Researcher: The target is the FAD assembly factor SdhE from Legionellales: MSESESFGLQQVRWMARRGMLELDLLFNRFVDAHFLSLSIEEQVCLVDLLQEQDTTLYDWFFSTQQPEREDFVSLVSKIKHVQSV

The starting antibody Fv, numbered sequentially along each chain, is: VH: QVQLVQSGAEVKKPGASVKVSCKASGYDIDLSVISWVRQAPGQGIEWMGWILDFLVETNYAQKVQGRVTMTTDRSTSTAYMDLRSLRSDDTAVYYCARLNFFASRKSDNRTYRGVWGQGTTVTVSS VL: DVVMTQSPLSLPVTLGQPASISCRSSQSSVDYDSKEYGNWFQQRPGQSPRRLIYKLSMKASGVPDRFSGSGSGTDFTLKISRVEAEDVGFYYCMQRNKMTYTFGGGTKVEIK

Computed backbone of the complex, before any changes:
Amino acid sequence: MSESESFGLQQVRWMARRGMLELDLLFNRFVDAHFLSLSIEEQVCLVDLLQEQDTTLYDWFFSTQQPEREDFVSLVSKIKHVQSV
Amino acid sequence: QVQLVQSGAEVKKPGASVKVSCKASGYDIDLSVISWVRQAPGQGIEWMGWILDFLVETNYAQKVQGRVTMTTDRSTSTAYMDLRSLRSDDTAVYYCARLNFFASRKSDNRTYRGVWGQGTTVTVSS
Amino acid sequence: DVVMTQSPLSLPVTLGQPASISCRSSQSSVDYDSKEYGNWFQQRPGQSPRRLIYKLSMKASGVPDRFSGSGSGTDFTLKISRVEAEDVGFYYCMQRNKMTYTFGGGTKVEIK
């Protein structure tokens, strides 16, 4: 429980830096505003999501593709929702 | 396939405004960062700013901050750059462009190539 | 502010000979883990710029093999192995640092 992971905010900010400006803006804005309010399960999911390549993430957020993992689908939807407001 | 087509040349007096349009085809303009740059006669390229409409984000170069507004119209797939309080040193060719570029090597084959509009000459003279 | 310094500003070359253009950034984008650096654009007379190189050494689609790029986060080089007449024009480096794009001052390539 405690050990699999509690990622610190600064560590996640590092992971959220992306080579594409669109993703960089998306993830930095989300992490700064929402990371600490996510459940532990959501935080772990975000860390896993941030392991994906930029082109895959771009397609999930800015194109028509969806991830296969159901927790990724939920998290991608949540991130898109809070950004579009 | 992917194109940015800009509005025609403009001649303006100092103190006026100009609004340059940039129509995108082949992709969804509000989901990509669109940059505006300009090039004065005999000069290099100067970045003016960008807009990403999906996140409601803009960022303007300090030199034009306060005089420029960048917008999009999703229904016409068109980006706009409005430059106010024109001076003679605003005479330039203005370009819209996608300055980032990442190409997929895999089956998705979506190439998010950088693309530049053809340029819009704006001449500011008394 | 980031300053991108290109050298030379003017580069007369003989057809068929190599050419090399350097760009130095006053601030590295590598510490930000950005992949929007090491960009090179070509602008032929009367035309819009087009991308030649991205991420230091990757050639854009349709760019001839005679163009190559190399460097690091602050020092980029564009090389043309054998200059052709169609290579005349201006060349610009570019990078993104955080949220801003910066272009180098440009290098005019001409055939002597």
């Amino acid at each position: 429980m405690s050990e699999s992971e509690s990622f610190g905010l600064q560590q996640v900010r590092w992971m959220a830096r992306r080579g594409m400006l669109e993703l960089d803006l998306l993830f930095n804005r989300f992490v700064d505003a929402h990371f600490l309010s996510l459940s532990i399960e959501e935080q772990v999911c975000l860390v896993d999501l941030l392991q994906e390549q930029d082109t895959t993430l771009y397609d999930w957020f800015f194109s028509t593709q969806q991830p296969e993992r159901e927790d990724f689908v939920s998290l991608v939807s949540k991130i898109k929702h809070v950004q579009s407001v | 396939q992917v194109q940015l087509v800009q509005s025609g040349a403009e001649v303006k007096k100092p103190g006026a405004s100009v609004k340059v349009s940039c129509k995108a085809s082949g992709y969804d303009i509000d989901l990509s960062v669109i940059s505006w740059v300009r090039q004065a006669p005999g000069q290099g390229i100067e970045w003016m700013g960008w807009i990403l409409d999906f996140l409601v984000e803009t960022n303007y170069a300090q030199k034009v901050q306060g005089r420029v507004t960048m917008t999009t119209d999703r229904s016409t797939s068109t980006a706009y750059m409005d430059l106010r309080s024109l001076r003679s040193d605003d005479t330039a060719v203005y370009y819209c462009a996608r300055l980032n570029f990442f190409a997929s090597r895999k089956s998705d084959n979506r190439t998010y190539r950088g693309v530049w509009g053809q340029g819009t000459t704006v001449t500011v003279s008394s | 502010d980031v300053v991108m310094t290109q050298s030379p500003l003017s580069l007369p070359v003989t057809l068929g000979q190599p050419a090399s253009i350097s760009c130095r950034s006053s601030q590295s984008s590598v510490d930000y883990d950005s992949k929007e650096y090491g960009n090179w654009f070509q602008q032929r007379p009367g035309q819009s710029p087009r991308r030649l190189i991205y991420k230091l050494s990757m050639k854009a689609s349709g760019v001839p093999d005679r163009f190559s790029g190399s460097g690091s986060g602050t020092d980029f080089t564009l090389k043309i192995s054998r200059v052709e007449a169609e290579d005349v024009g201006f060349y610009y480096c570019m990078q993104r640092n955080k949220m801003t794009y910066t272009f180098g001052g440009g290098t005019k390539v001409e055939i002597k």

Modeller: The structures and the effect of every mutation are inferred from computer predictions rather than measured.

Researcher: With H: and L: marking the antibody's heavy and light chains, and target residues unprefixed, the first round is H:Arg110→Glu/L:Ser34→Gly/L:Arg96→Phe. What happens?

Modeller: It is predicted to destabilize the complex, so the starting design remains the template. Originally, H:Arg110 forms a salt bridge with Asp59, while L:Arg96 pairs with Asp24 and hydrogen-bonds to the Gly19 backbone. L:Ser34 only grazes Gly19. The mutant cannot be placed reliably, but removing both positive partners of those aspartates is a plausible cause.

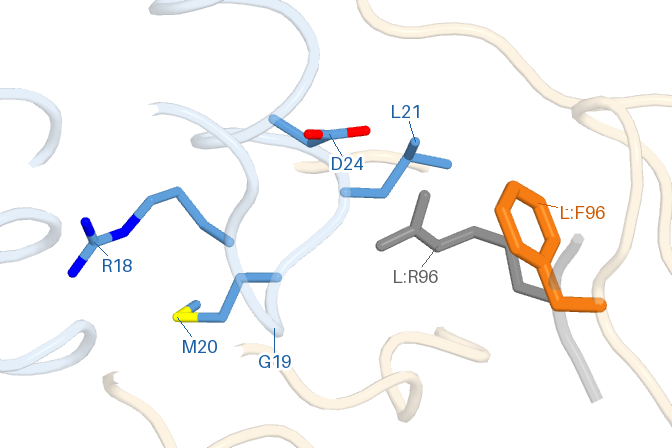
L:Arg96→Phe near Gly19, Leu21 and Asp24, with the old side chain gray, the new one orange and target residues blue. The close-ups each come from a single predicted structure, whose polar contacts are dashed; a bond that most other predictions lack is treated as absent in the text.

Researcher: What about H:Val33→Ile, in CDR-H1?

Modeller: Predicted binding is about the same, and the template keeps valine. Both residues rest against Leu21 and Glu22 and hydrogen-bond to Glu22 through their backbone. The extra carbon seems to fit without adding anything.

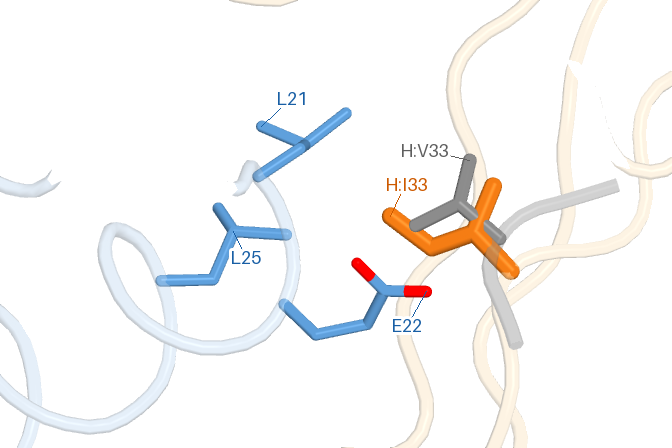
H:Val33→Ile with the target's Leu21, Glu22 and Leu25.

Researcher: And H:Ser32→Lys/H:Glu57→Arg/L:Glu36→Met?

Modeller: That design is far less likely to bind, by the model, and is dropped. In the template, H:Glu57 in CDR-H2 forms a salt bridge with Arg29, while the other two positions make only marginal contact. An arginine facing Arg29 could repel it, though there is no trustworthy mutant structure to check, and any of the three mutations may contribute.

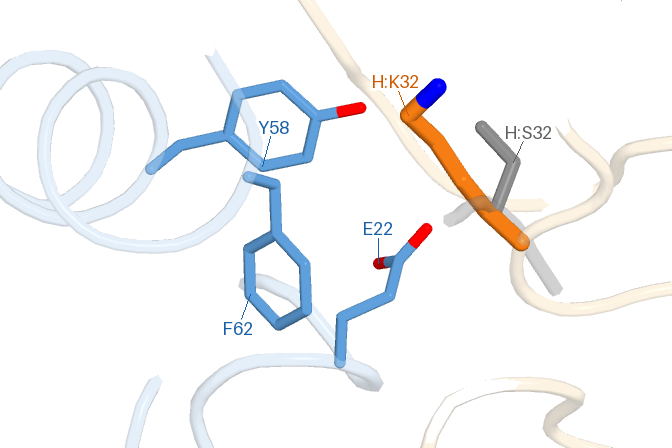
H:Ser32→Lys with the target's Glu22, Tyr58 and Phe62.

Researcher: What does L:Ser34→Leu do in CDR-L1?

Modeller: It leaves predicted stability essentially unchanged and is not kept. Serine brushes Gly19, whereas leucine finds no lasting partner. Neighbouring L:Asp33 gains a salt bridge with Arg17, without evident benefit.

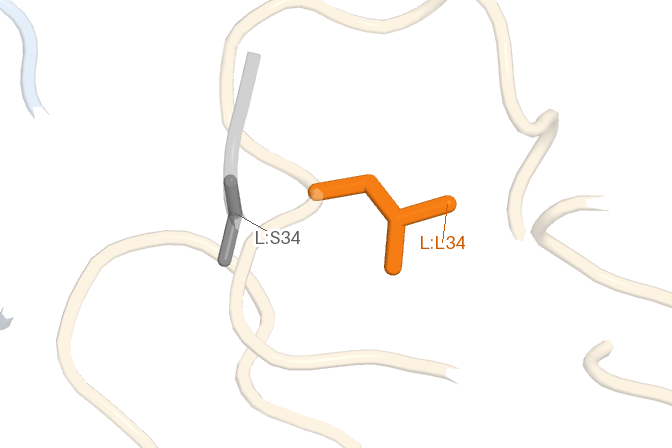
L:Ser34→Leu, with the old binder superimposed on the new pose.

Researcher: How does L:Lys98→Asp/L:Met99→Tyr fare in CDR-L3?

Modeller: The pair is predicted to stabilize the complex and enters the template. L:Met99 lies against Leu25, while tyrosine spreads across Leu21, Asp24 and Leu25. L:Lys98 skims Leu21 and Asp24, and its replacement makes no persistent contact. Elsewhere, H:Arg98 gains a salt bridge with Glu22. Wider coverage of the leucines and that new charge pair may both help, but neither mutation is tested alone.

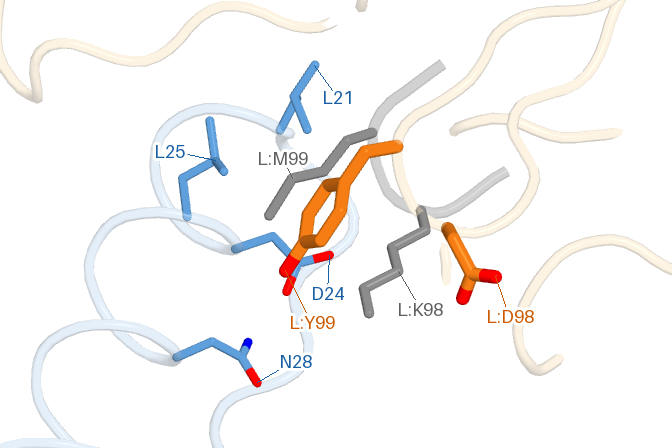
L:Lys98→Asp/L:Met99→Tyr with the target's Leu21, Asp24, Leu25 and Asn28.

Researcher: From there, what about H:Arg98→Tyr/L:Tyr99→Ile?

Modeller: It is expected to bind about equally well, so the template stands. In CDR-H3, H:Tyr98 replaces the salt bridge to Glu22 with a hydrogen bond and packing. L:Ile99 reaches only Leu21, but H:Asn100 gains contact with Leu21, and L:Lys35 with Arg17. These gains may offset the losses; in this combination, neither replaced side chain is indispensable.

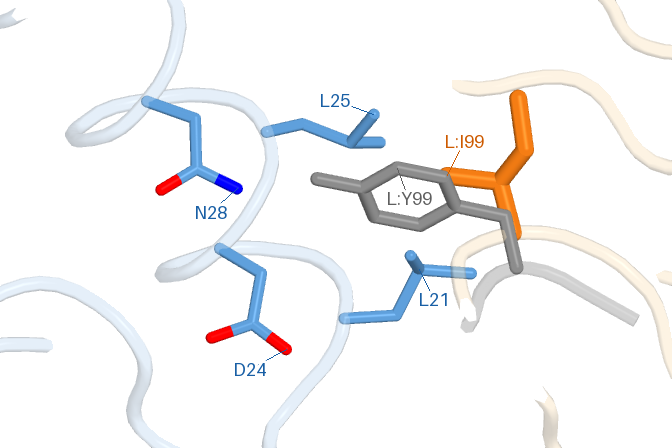
L:Tyr99→Ile with the target's Leu21, Asp24, Leu25 and Asn28.

Researcher: What comes of H:Phe102→Val/H:Asp108→Ser/L:Tyr101→Trp?

Modeller: A weaker binder is expected, and the mutations are set aside. H:Phe102 in CDR-H3 nestles against Met20, Thr55 and Tyr58, contacts that the shorter valine loses. The H:Arg98 salt bridge to Glu22 also disappears. Neither residue at H:108 engages the target steadily, and either ring at L:101 meets Leu21. Lost phenylalanine packing is a reasonable suspect, though it is not isolated.

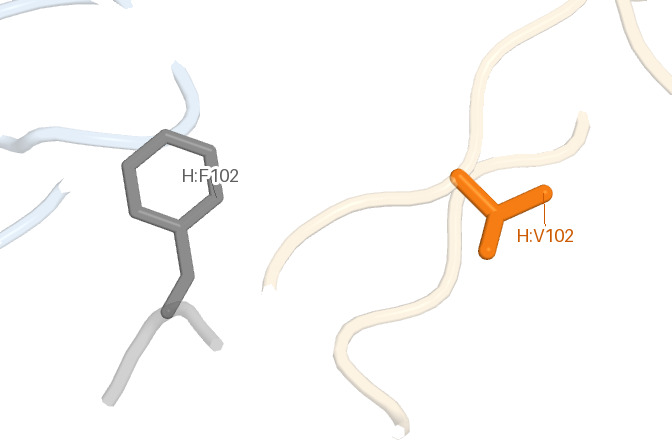
H:Phe102→Val, with the old binder superimposed on the new pose.

Researcher: And H:Ser32→Ile/H:Val33→Trp/L:Glu36→Phe?

Modeller: These are predicted to destabilize the complex greatly and are not adopted. In the template, H:Val33 sits against Leu21 and Glu22, H:Ser32 grazes Glu22 and Tyr58, and L:Glu36 hydrogen-bonds to the Leu21 backbone. Phenylalanine cannot make that bond, and three bulkier side chains may crowd the site. That is inference, since the mutant's placement is uncertain.

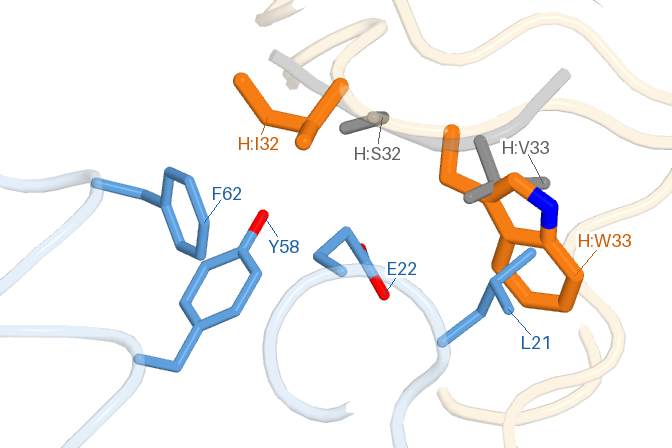
H:Ser32→Ile/H:Val33→Trp with the target's Leu21, Glu22, Tyr58 and Phe62.

Researcher: What happens with L:Arg96→Trp alone?

Modeller: By the model, binding becomes less likely, so arginine stays. Tryptophan at this CDR-L3 position still touches Leu21, but the Asp24 salt bridge and the hydrogen bond to the Gly19 backbone vanish, and the antibody shifts on the target. Hydrophobic bulk apparently cannot replace those polar interactions.

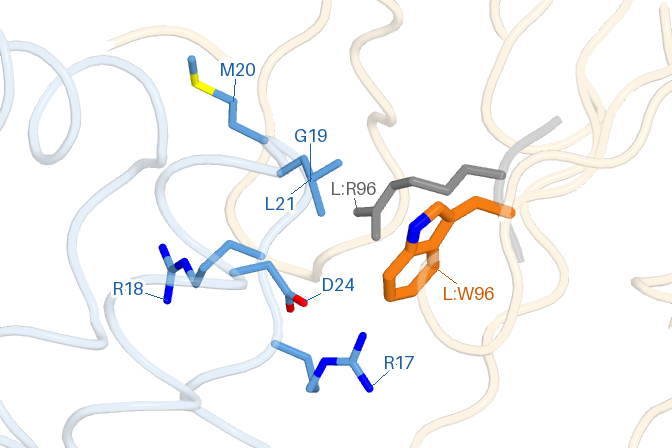
L:Arg96→Trp with the target's Gly19, Met20, Leu21 and Asp24.

Researcher: How about H:Leu31→Lys/L:Asp31→Gln/L:Tyr32→Gly, in the first CDR of each chain?

Modeller: This is expected to be a stronger binder and becomes the template. H:Lys31 preserves leucine's backbone hydrogen bond to Tyr58 and its packing against Phe62, and adds a hydrogen bond to the Phe62 backbone. Lysine may suit this spot because its hydrocarbon stem can lie on the ring while its amine reaches a carbonyl. The light-chain mutations give up a faint contact with Trp14 and add one with Arg17, and H:Leu55 loses touch with Gln83. The credit belongs to the set as a whole.

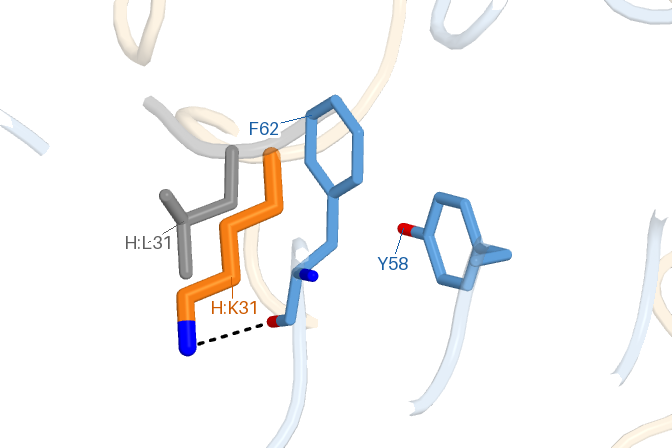
H:Leu31→Lys with the target's Tyr58 and Phe62.

Researcher: What does L:Arg96→Phe do by itself?

Modeller: It is predicted to destabilize the complex and is discarded. Phenylalanine contacts Gly19 and Leu21, and L:Tyr37 also settles against Gly19, but the salt bridge to Asp24 is gone. The added packing seems to be worth less than the charge pair.

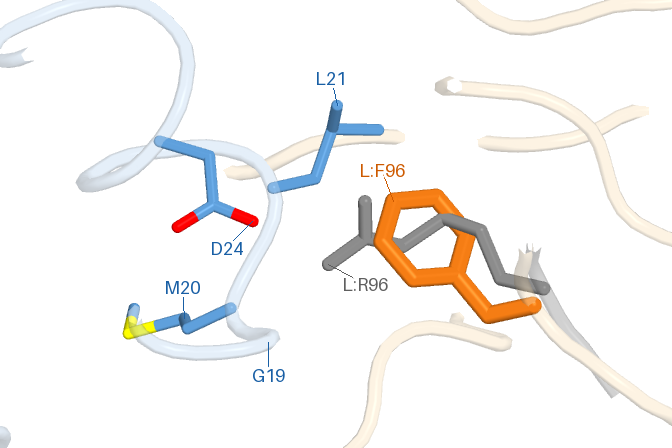
L:Arg96→Phe with the target's Gly19, Met20, Leu21 and Asp24.

Researcher: And H:Val33→Ser/L:Arg96→Met?

Modeller: The model makes this design less likely to bind, leaving the template unchanged. Methionine retains the Leu21 contact but cannot pair with Asp24. Serine keeps the backbone bond to Glu22 and adds another hydrogen bond, while giving up valine's packing against Leu21 and Glu22. H:Ser32 and H:Asn100 gain contacts with Glu22, but H:Arg98 loses its salt bridge there. Either mutation could be responsible.

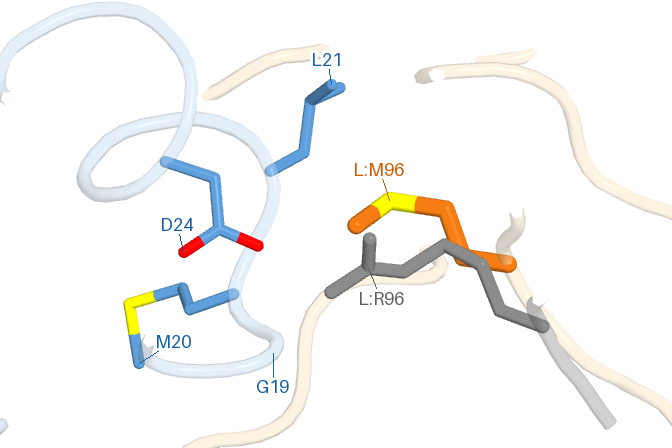
L:Arg96→Met with the target's Gly19, Met20, Leu21 and Asp24.

Researcher: What about L:Lys35→Arg, in CDR-L1?

Modeller: Expected binding hardly changes, and lysine is retained. Both long, positive side chains lie along Arg18 and Gly19, so they appear interchangeable here.

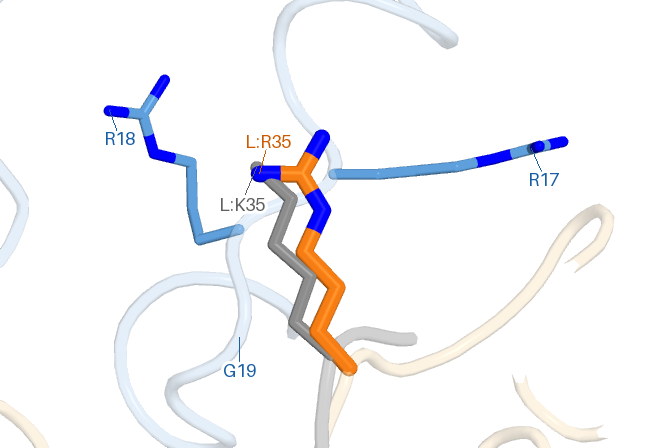
L:Lys35→Arg with the target's Arg17, Arg18 and Gly19.

Researcher: How does H:Val56→Arg fare, in CDR-H2?

Modeller: It is predicted to stabilize the complex and joins the template. Neither valine nor arginine touches the target consistently, so the contacts do not explain the gain.

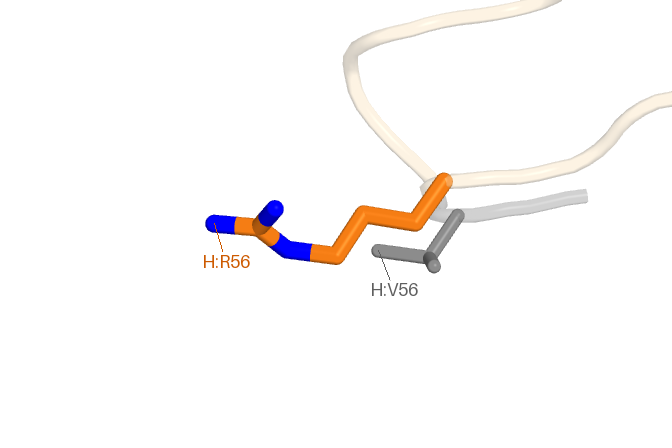
Close-up of H:Val56→Arg.

Researcher: What does L:Arg96→Phe do on this template?

Modeller: A much weaker binder is expected, so arginine remains. Phenylalanine again exchanges the Asp24 salt bridge for contact with Gly19, and this time the antibody moves. L:Lys35 gains contacts with Trp14 and Arg17, but H:Lys31 loses its bond to the Phe62 backbone, and H:Leu55 loses both its packing against Leu26 and its backbone bond to Arg29. Disruption reaching the heavy chain may explain the larger penalty.

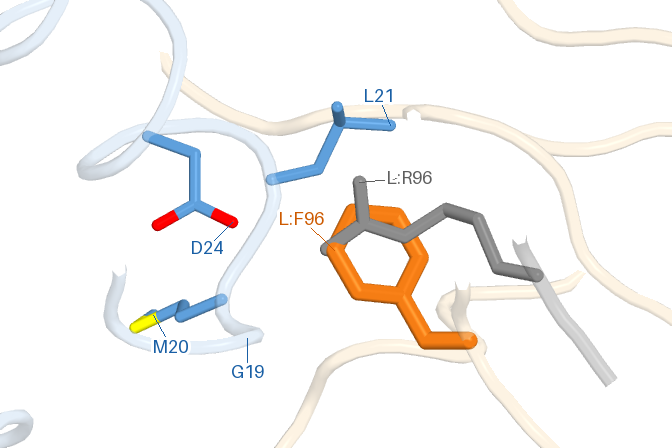
L:Arg96→Phe beside the target's Gly19, Met20, Leu21 and Asp24.

Researcher: And H:Ser104→Met/L:Tyr101→Ile?

Modeller: Binding is less likely, by the model, and the pair is not kept. H:Ser104 in CDR-H3 fits against Thr55, whereas methionine only skims Thr55 and Asp59. In CDR-L3, isoleucine loses tyrosine's contact with Leu21, and H:Asn100 also comes away from that leucine. L:Tyr99 gains contact with Asp24, which apparently does not make up for the looser packing.

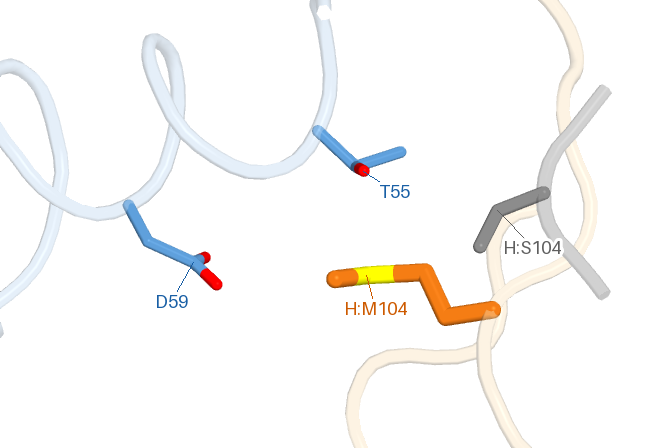
H:Ser104→Met near the target's Thr55 and Asp59, with the old binder superimposed on the new pose.

Researcher: Which design comes out best overall?

Modeller: The one carrying H:Leu31→Lys/H:Val56→Arg/L:Asp31→Gln/L:Tyr32→Gly/L:Lys98→Asp/L:Met99→Tyr. It is expected to be a far stronger binder than the starting design, and its interface is modelled with confidence.

Its sequence is: VH: QVQLVQSGAEVKKPGASVKVSCKASGYDIDKSVISWVRQAPGQGIEWMGWILDFLRETNYAQKVQGRVTMTTDRSTSTAYMDLRSLRSDDTAVYYCARLNFFASRKSDNRTYRGVWGQGTTVTVSS VL: DVVMTQSPLSLPVTLGQPASISCRSSQSSVQGDSKEYGNWFQQRPGQSPRRLIYKLSMKASGVPDRFSGSGSGTDFTLKISRVEAEDVGFYYCMQRNDYTYTFGGGTKVEIK

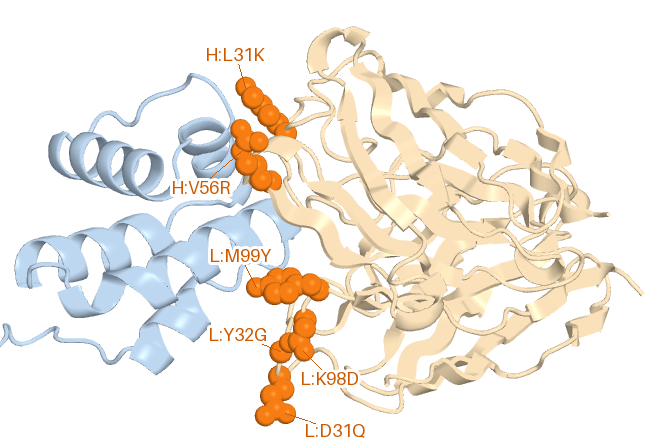
The whole final complex, with the target pale blue, the binder pale orange and side chains that differ from the start as orange spheres.

Researcher: What does this target want from a binder?

Modeller: The predictions favor hydrophobic cover over Leu21 and Leu25, supplied by H:Val33, H:Trp50, H:Leu55, L:Tyr99 and L:Tyr101. Valine or isoleucine serves at H:33, and L:99 allows some variation, although tyrosine there also hydrogen-bonds to Asn28 in the final model. Nearby, the aromatic H:Phe102 covers Met20, Thr55 and Tyr58, while H:Phe54 and the long, polar-tipped H:Lys31 meet Phe62.

Around that packing, they favor complementary charges. The best-supported is L:Arg96 opposite Asp24, since tryptophan and phenylalanine each weaken predicted binding on their own. H:Glu57 opposite Arg29 and H:Arg110 opposite Asp59 also look worth keeping, though that evidence comes from combined mutations. Glu22 takes polar partners in H:Arg98, H:Asn100 and the H:Val33 backbone, and arginine at H:56 is favored for no visible reason.

The predictions argue against hydrophobic replacements for L:Arg96 and, less directly, against reversing the paired charges, crowding Leu21 and Glu22 with bulky residues at H:32, H:33 and L:36, or swapping the rings at H:102 and L:101 for smaller branched side chains.